The target is a cold shock domain-containing protein from Gammaproteobacteria.

Target sequence: MQRGDEYQPSDNLGGGEKTGSISDMVYSKGYGFIYSPGFDDNIFFHASGVEDNLFNDLHEGMDVCFSVERGNRGLVATGVKKV

Starting nanobody, numbered sequentially along the chain: QVQLVESGGGPVEAGGSLRLSCAASGRRFRFGLMAWFRQAPGKEREFLSVLRVNGGRASIADSVKGRFTMSRDPAKITVYLQMNGLKPEDTAVYYCAAGNPFPGFNVDRPEDYRDWGQGTQVTVSS

Predicted complex (target, then binder):
């Protein structure tokens, strides 16, 4: 019986776009975090998940839209762009 | 940048209790974790406890389990460290820290937390 690898929320998280605001940027390491009310944690995103290679244009407080995927170490935002 | 301000430290006799507070200001949702560390003279910063700002139970280091508890005020960005049964070896500067859990984040590592308070001194006399 397998419980640790059981499928869950990714199907619901792969649905339509989500919205949130940039909570923090760590430019030197190429990642940041998004606050979105529907999530318990701030959501990690890597620069490669930002549309049009515009990671360095994102700043704390900006409103963004994004999709959520389950990565190896938790949820990851992809398709991140300014609204 | 988050500003963290610790308070509640001071002198206390062995066996006594203190409650430390850490108030956070700045953007409410900049960080997801708040933690307590302490540093005695000549020693490295020691992890004591951590909790999620948006909910969940605190995790407490084994060395203080049963004596220290961490809690938060759900109405504001304030966390507390209740310290009971204090001993002279608890003498240290106590620090509040905040961060976001990136892949590979280790709650025990001070370097992984981005924001730090200036600390509050706790001195336990015998």
């Amino acid at each position: 019986m397998q419980r640790g690898d059981e499928y869950q929320p990714s199907d619901n998280l792969g649905g339509g776009e989500k919205t949130g605001s940039i909570s923090d940027m760590v430019y030197s390491k190429g990642y940041g975090f998004i606050y979105s009310p529907g999530f318990d944690d701030n959501i990690f995103f890597h620069a490669s998940g930002v549309e049009d290679n515009l990671f360095n244009d994102l700043h704390e407080g900006m409103d963004v839209c994004f999709s959520v995927e389950r990565g190896n170490r938790g949820l990851v935002a992809t398709g991140v762009k300014k609204v | 940048q988050v500003q963290l301000v610790e308070s509640g430290g001071g002198p206390v006799e062995a066996g006594g209790s203190l409650r430390l507070s850490c108030a956070a200001s700045g953007r409410r949702f900049r960080f997801g974790l708040m933690a307590w560390f302490r540093q005695a003279p000549g020693k490295e910063r020691e992890f004591l406890s951590v909790l999620r700002v948006n909910g969940g139970r605190a995790s407490i280091a084994d060395s203080v389990k049963g004596r220290f508890t961490m809690s938060r005020d759900p109405a504001k960005i304030t966390v507390y460290l209740q310290m009971n049964g204090l001993k002279p070896e608890d003498t240290a500067v106590y620090y509040c820290a905040a961060g976001n859990p990136f892949p590979g984040f280790n709650v025990d590592r001070p370097e992984d937390y981005r924001d730090w308070g200036q600390g509050t001194q706790v001195t336990v006399s015998s």

All structures and binding outcomes here are computational predictions, and none has been measured.

The first variant is F29L+R114K. In the binder's CDR1, F29 rests against target Y35 and makes a backbone hydrogen bond to N42, while R114 in CDR3 forms a salt bridge with target D24. With both mutations in place, predicted binding falls. The variant cannot be placed reliably on the target, so its contacts are unknown. Leucine lacks the aromatic ring and lysine the broad guanidinium group, and either loss could matter.

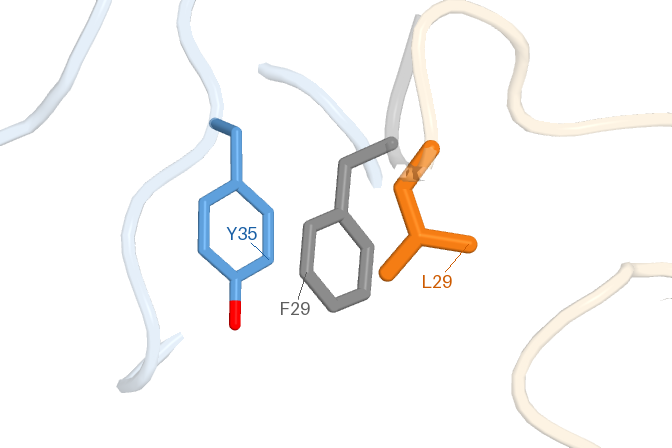
F29L beside target Y35, overlaid on the earlier pose, with the old side chain gray, the new one orange and target residues blue. These views use one predicted model apiece and draw its polar contacts as dashes; the text follows the consensus of the predictions, so the two can differ.

F102P+P103T alters neighboring CDR3 residues. F102 lies against target Y31 and F44, and P103 against F44 and R73. The computed result is a loss relative to the starting design. No dependable pose emerges. Moving the proline probably reshapes the loop, while the ring that meets the target's aromatic residues disappears.

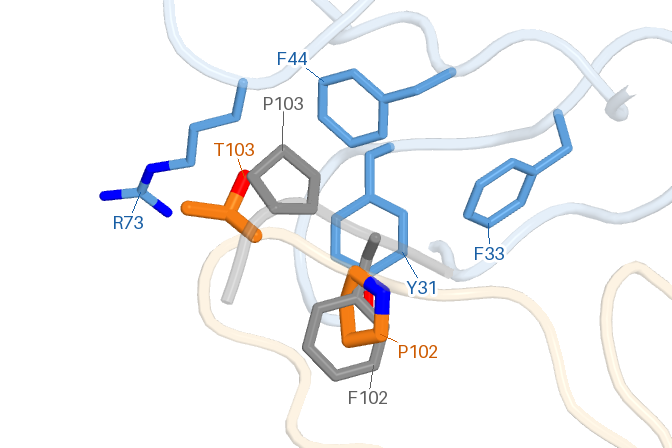
F102P+P103T overlaid on the earlier pose, with target Y31, F33, F44 and R73.

N54R changes a CDR2 residue that only grazes target D40. The prediction is a probable gain in affinity. The pose shifts, and R54 lies along target Y35 and D40 and hydrogen-bonds to the backbone of F39. Arginine's greater reach likely allows these contacts, and its charge may suit this acidic loop. N54R is carried forward.

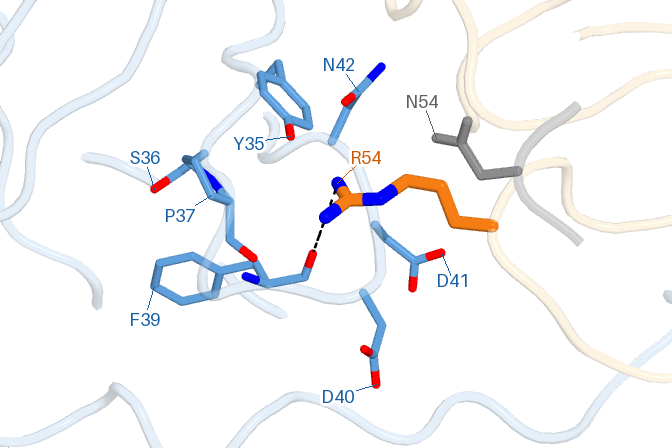
N54R with target Y35, F39, D40, D41 and N42.

In R27F+F102I, the first mutation replaces a CDR1 arginine that touches target S23 and hydrogen-bonds to the backbone of I22. The second replaces the ring beside target Y31 and F44. The variant is predicted to reduce binding relative to the best design so far. Its placement is uncertain, but a phenylalanine side chain cannot supply arginine's hydrogen bond, and branched isoleucine may fit an aromatic surface less well than a flat ring.

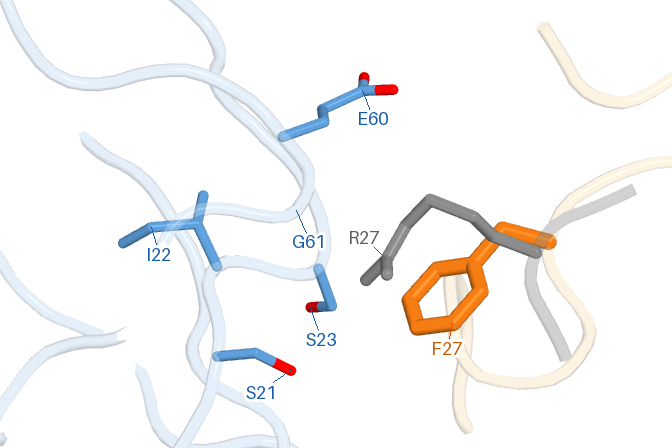
R27F near target I22, S23 and E60.

G32L+P103W enlarges both a CDR1 glycine that brushes target N42 and the CDR3 proline against target F44. With these mutations, modelled binding falls sharply. There is no trustworthy pose to inspect. Crowding is a plausible cause, as is the loss of the backbone shapes that glycine and proline favor.

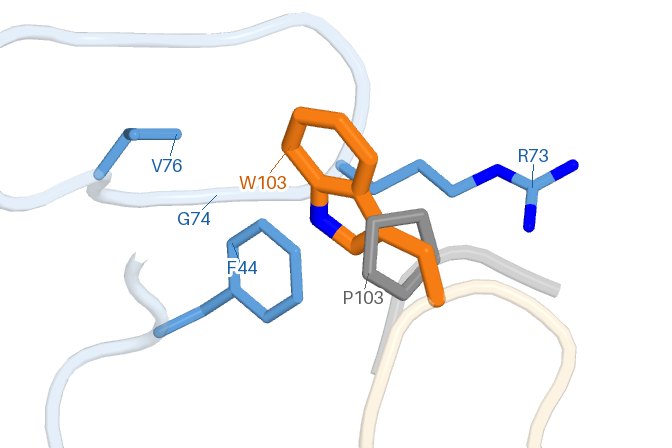
P103W among target F44, R73, G74 and V76.

N100Q lengthens a CDR3 side chain that sits against target F33 and hydrogen-bonds to N42. The predicted result is a loss relative to the best design so far. Q100 keeps both interactions and also presses against N42, but the pose shifts and binder R27 loses its hydrogen bond to the target's I22 backbone. The extra methylene may be accommodated only by displacing the binder, which suggests that length matters here even when the chemistry is conserved.

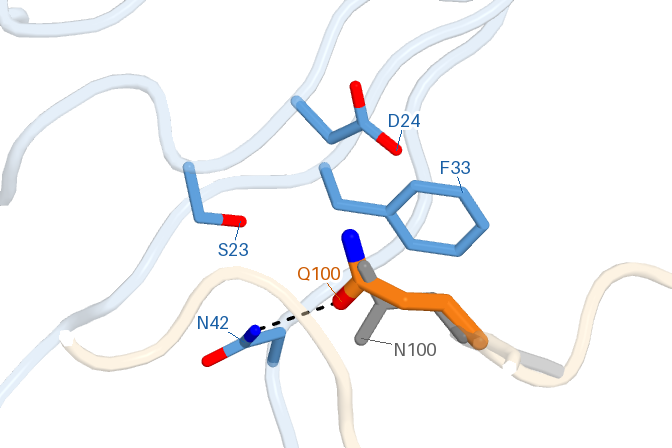
N100Q with target S23, D24, F33 and N42.

G104E+F105H changes a part of CDR3 that makes little contact. G104 skims target R73, and F105 has no consistent partner. The prediction is a large gain in affinity. E104 lies against target N72 and hydrogen-bonds to it, while H105 touches R73 only lightly. The pose also shifts, so that binder R30 gains a backbone hydrogen bond to target N42 and binder R52 settles against D40 and D41, although binder R114 loses a hydrogen bond to the M25 backbone.

Glutamate offers hydrogen-bond acceptors where glycine had no side chain, and it may help seat the loop. Because the mutations arrive together, neither can take the credit alone. Both are carried forward.

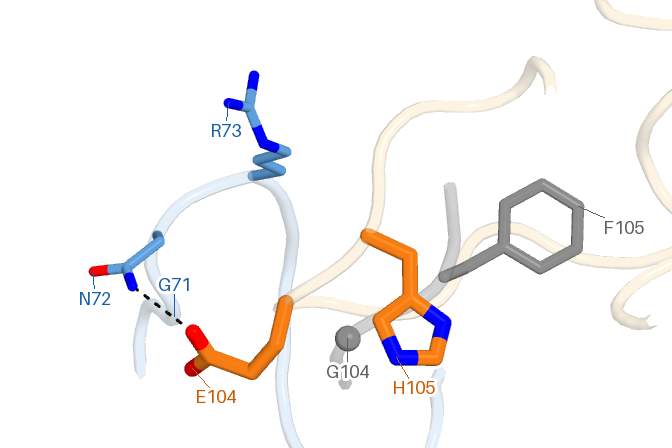
G104E+F105H beside target G71, N72 and R73, with the earlier binder overlaid on the new pose.

N100S+F102W acts on the middle of the interface. N100 contacts target F33 and hydrogen-bonds to N42, and F102 now nestles among target Y31, F33 and F44. The variant is expected to reduce binding greatly. No reliable complex is obtained. Serine may be too short to reach N42, and tryptophan too large for the space that phenylalanine fills.

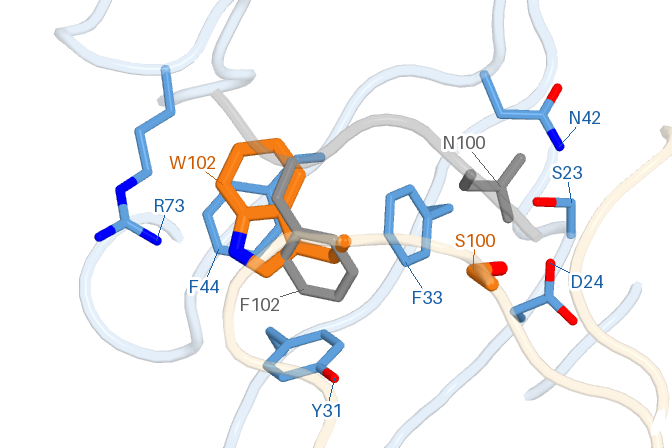
N100S+F102W with target Y31, F33, N42 and F44.

F29Y+G55D adds a hydroxyl to the binder ring against target Y35 and a charge at a CDR2 position with no lasting contact. With the pair in place, predicted binding drops steeply. The pose is unresolved, so explanations are tentative. D55 could be repelled by the target's nearby D40 and D41, or the hydroxyl on Y29 could lack room.

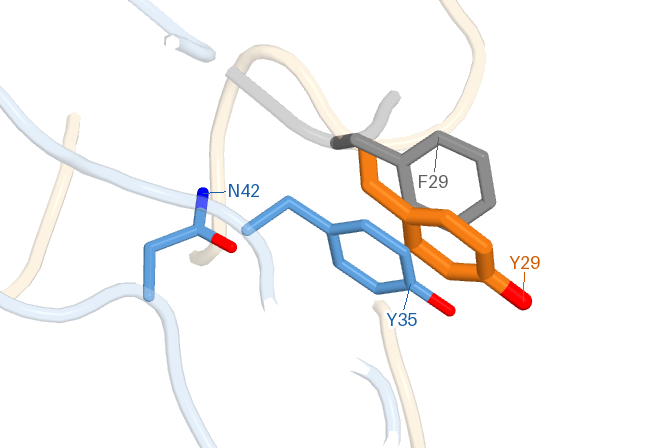
F29Y beside target Y35 and N42.

R30Y+R54L removes two binder arginines. R30 in CDR1 forms salt bridges with target D24 and E60 and a backbone hydrogen bond to N42. R54 lies along target Y35 and D40 and bonds to the F39 backbone. The computed result is a large loss against the best design so far. Y30 retains only its packing against D24. L54 touches Y35, D40 and D41 but makes no hydrogen bond, and binder R52 no longer rests on D40. Nonpolar contact apparently cannot replace charged interactions on this acidic surface.

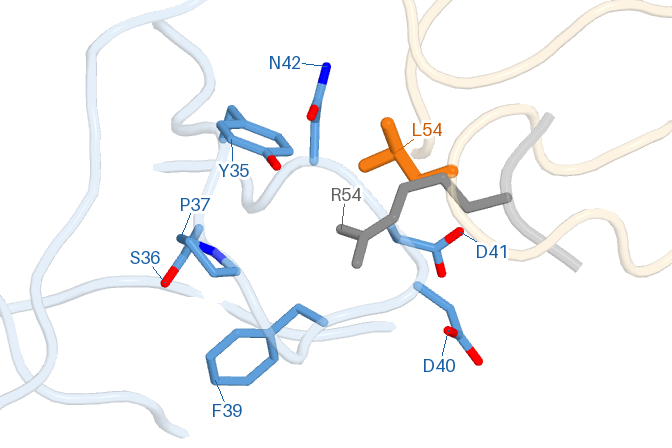
R54L with target Y35, F39, D40 and D41.

R30Q+E104L neutralizes both the binder arginine paired with target D24 and E60 and the glutamate bonded to target N72. The prediction is a large loss in affinity. Q30 keeps just a hydrogen bond to E60, and L104 finds no stable partner. Binder P103 also loses its backbone hydrogen bond with N72, while binder N106 and R52 lose packing against R73 and D40, respectively. The polar side chains probably help hold neighboring residues in place as well as making their own contacts.

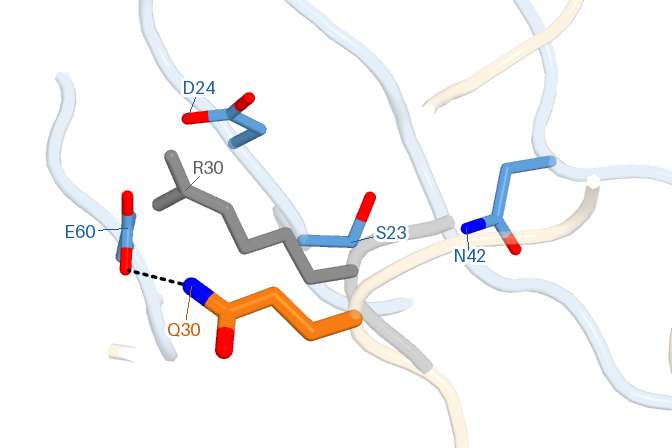
R30Q with target S23, D24, N42 and E60.

F102M+R114Y replaces the binder ring among target Y31, F33 and F44, along with the arginine that pairs with target D24 and touches V26. The variant is predicted to reduce binding substantially. M102 reaches the same aromatic residues, but Y114 offers D24 only a hydrogen bond. Binder P103 slips from target G74, and binder R52 from D40. The lost salt bridge may be responsible, or flexible methionine may pack less well than a ring despite having the same neighbors.

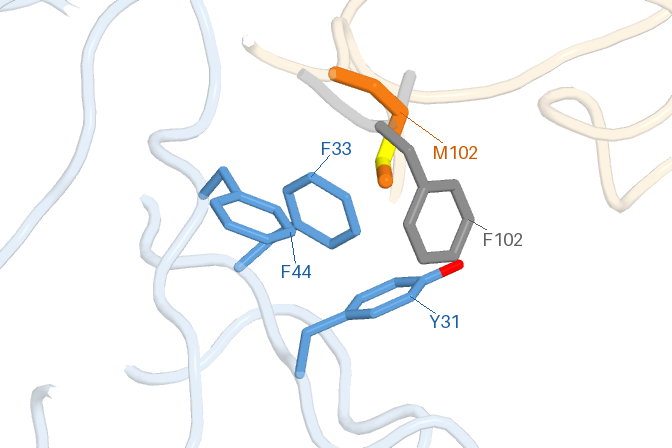
F102M among target Y31, F33 and F44.

P103I changes a binder proline that now fits against target F44, G74 and V76 and makes backbone hydrogen bonds with N72 and R73. With this mutation alone, modelled binding falls sharply. The variant has no well-defined pose. Since isoleucine is also hydrophobic, proline's compact shape and constrained backbone are probably what count, consistent with the losses in the variants containing T103 and W103.

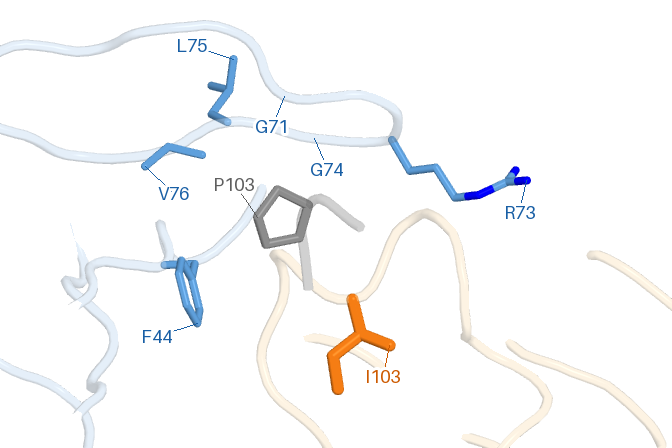
P103I overlaid on the earlier pose, with target F44, R73, G74 and V76.

G55T+P101L changes a CDR2 glycine with no regular partner and a CDR3 proline that rests on target D41. The predicted result is a gain over the best design so far. T55 meets target D40, while L101 lightly brushes Y7, F33, D41, N42, R73 and G74. Binder R27 loses packing against target E60, as does binder R52 against D40 and D41. Threonine may suit the acidic loop by adding contact without aspartate's charge, and leucine may fill loose space, but these exchanges do not clearly explain the gain. Both mutations are carried forward.

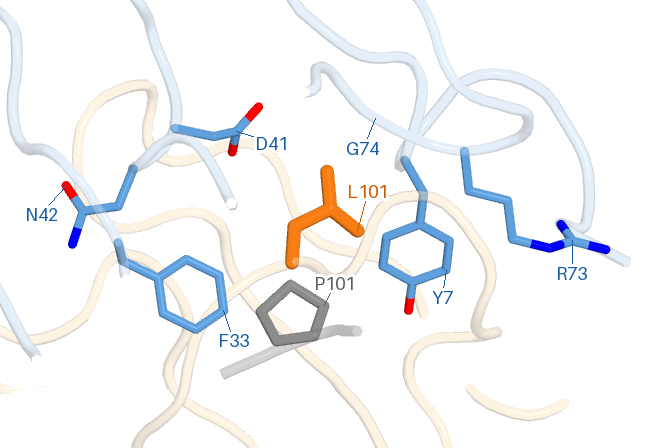
P101L among target Y7, F33, D41, N42, R73 and G74.

In V50P+N106V, the CDR2 valine being replaced contacts target Y7, and the CDR3 asparagine touches target M1 and hydrogen-bonds to R73. The prediction is a probable loss in affinity. Neither new residue keeps a steady contact, and the pose shifts. Binder P103 loses its backbone bonds to target N72 and R73, and binder E104 its bond to N72. Valine's side chain cannot hydrogen-bond and proline may distort the strand, so either could unsettle CDR3.

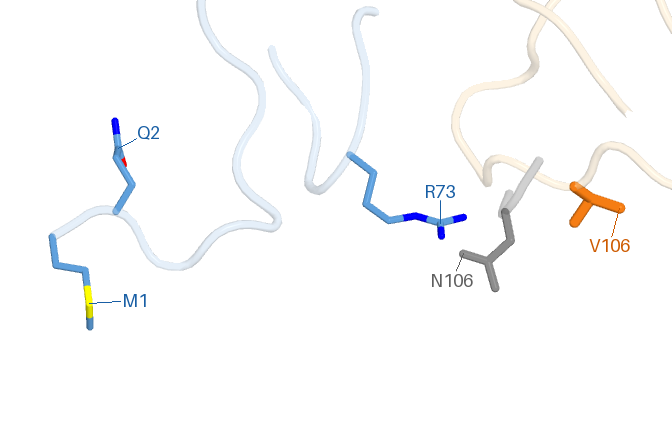
N106V near target M1, Q2 and R73.

R30N+N100I replaces the binder arginine that forms a salt bridge with target D24 and the asparagine that touches target F33 and bonds to N42. The variant is expected to reduce binding greatly. It cannot be positioned with confidence. Asparagine at 30 lacks arginine's charge and reach, and isoleucine at 100 lacks the amide, so both polar interactions are probably lost.

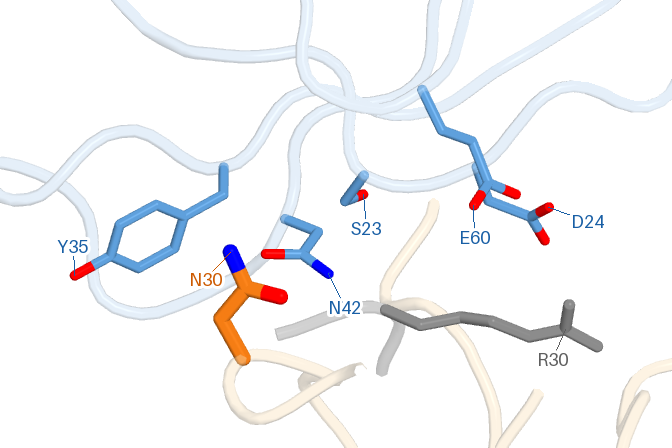
R30N overlaid on the earlier pose, with target D24, Y35, N42 and E60.

The best design overall carries N54R+G55T+P101L+G104E+F105H. It is predicted to bind far better than the starting nanobody, and its interface is modelled with confidence.

Final sequence: QVQLVESGGGPVEAGGSLRLSCAASGRRFRFGLMAWFRQAPGKEREFLSVLRVRTGRASIADSVKGRFTMSRDPAKITVYLQMNGLKPEDTAVYYCAAGNLFPEHNVDRPEDYRDWGQGTQVTVSS

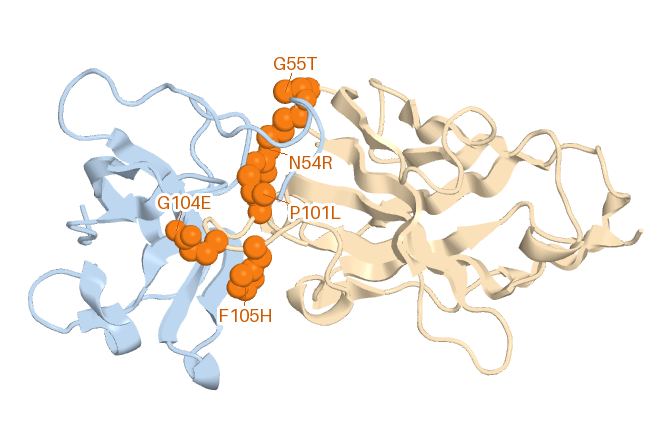
The final complex, with the target pale blue, the binder pale orange and the side chains that differ from the start shown as orange spheres.

The predictions favor a binder that meets this target's aromatic face with closely fitting side chains. Binder F102 sits among target Y31, F33 and F44, P103 against F44, G74 and V76, and F29 against Y35. Binder N100 supplies a short amide for target N42. The evidence is most direct for proline at 103 and asparagine at 100, where single mutations lower predicted binding.

Around this core, the predictions favor arginines facing the target's acidic residues: binder R30 and R114 at D24, R27 at E60, and R52 at D41. Arginine is also preferred at 54, where it finally lies against target Y35 and hydrogen-bonds to N42. Binder E104 and N106 provide polar partners for target N72 and R73, while V50 and V107 cover Y7 and neutral T55 meets D40.

The changes to avoid, judging largely from paired mutations, are resizing the core side chains, replacing the arginines, putting nonpolar residues at 104 or 106, and adding negative charge near target D40 and D41. The predicted gains come from variants that add contact at lightly engaged CDR2 and CDR3 positions while leaving the core intact.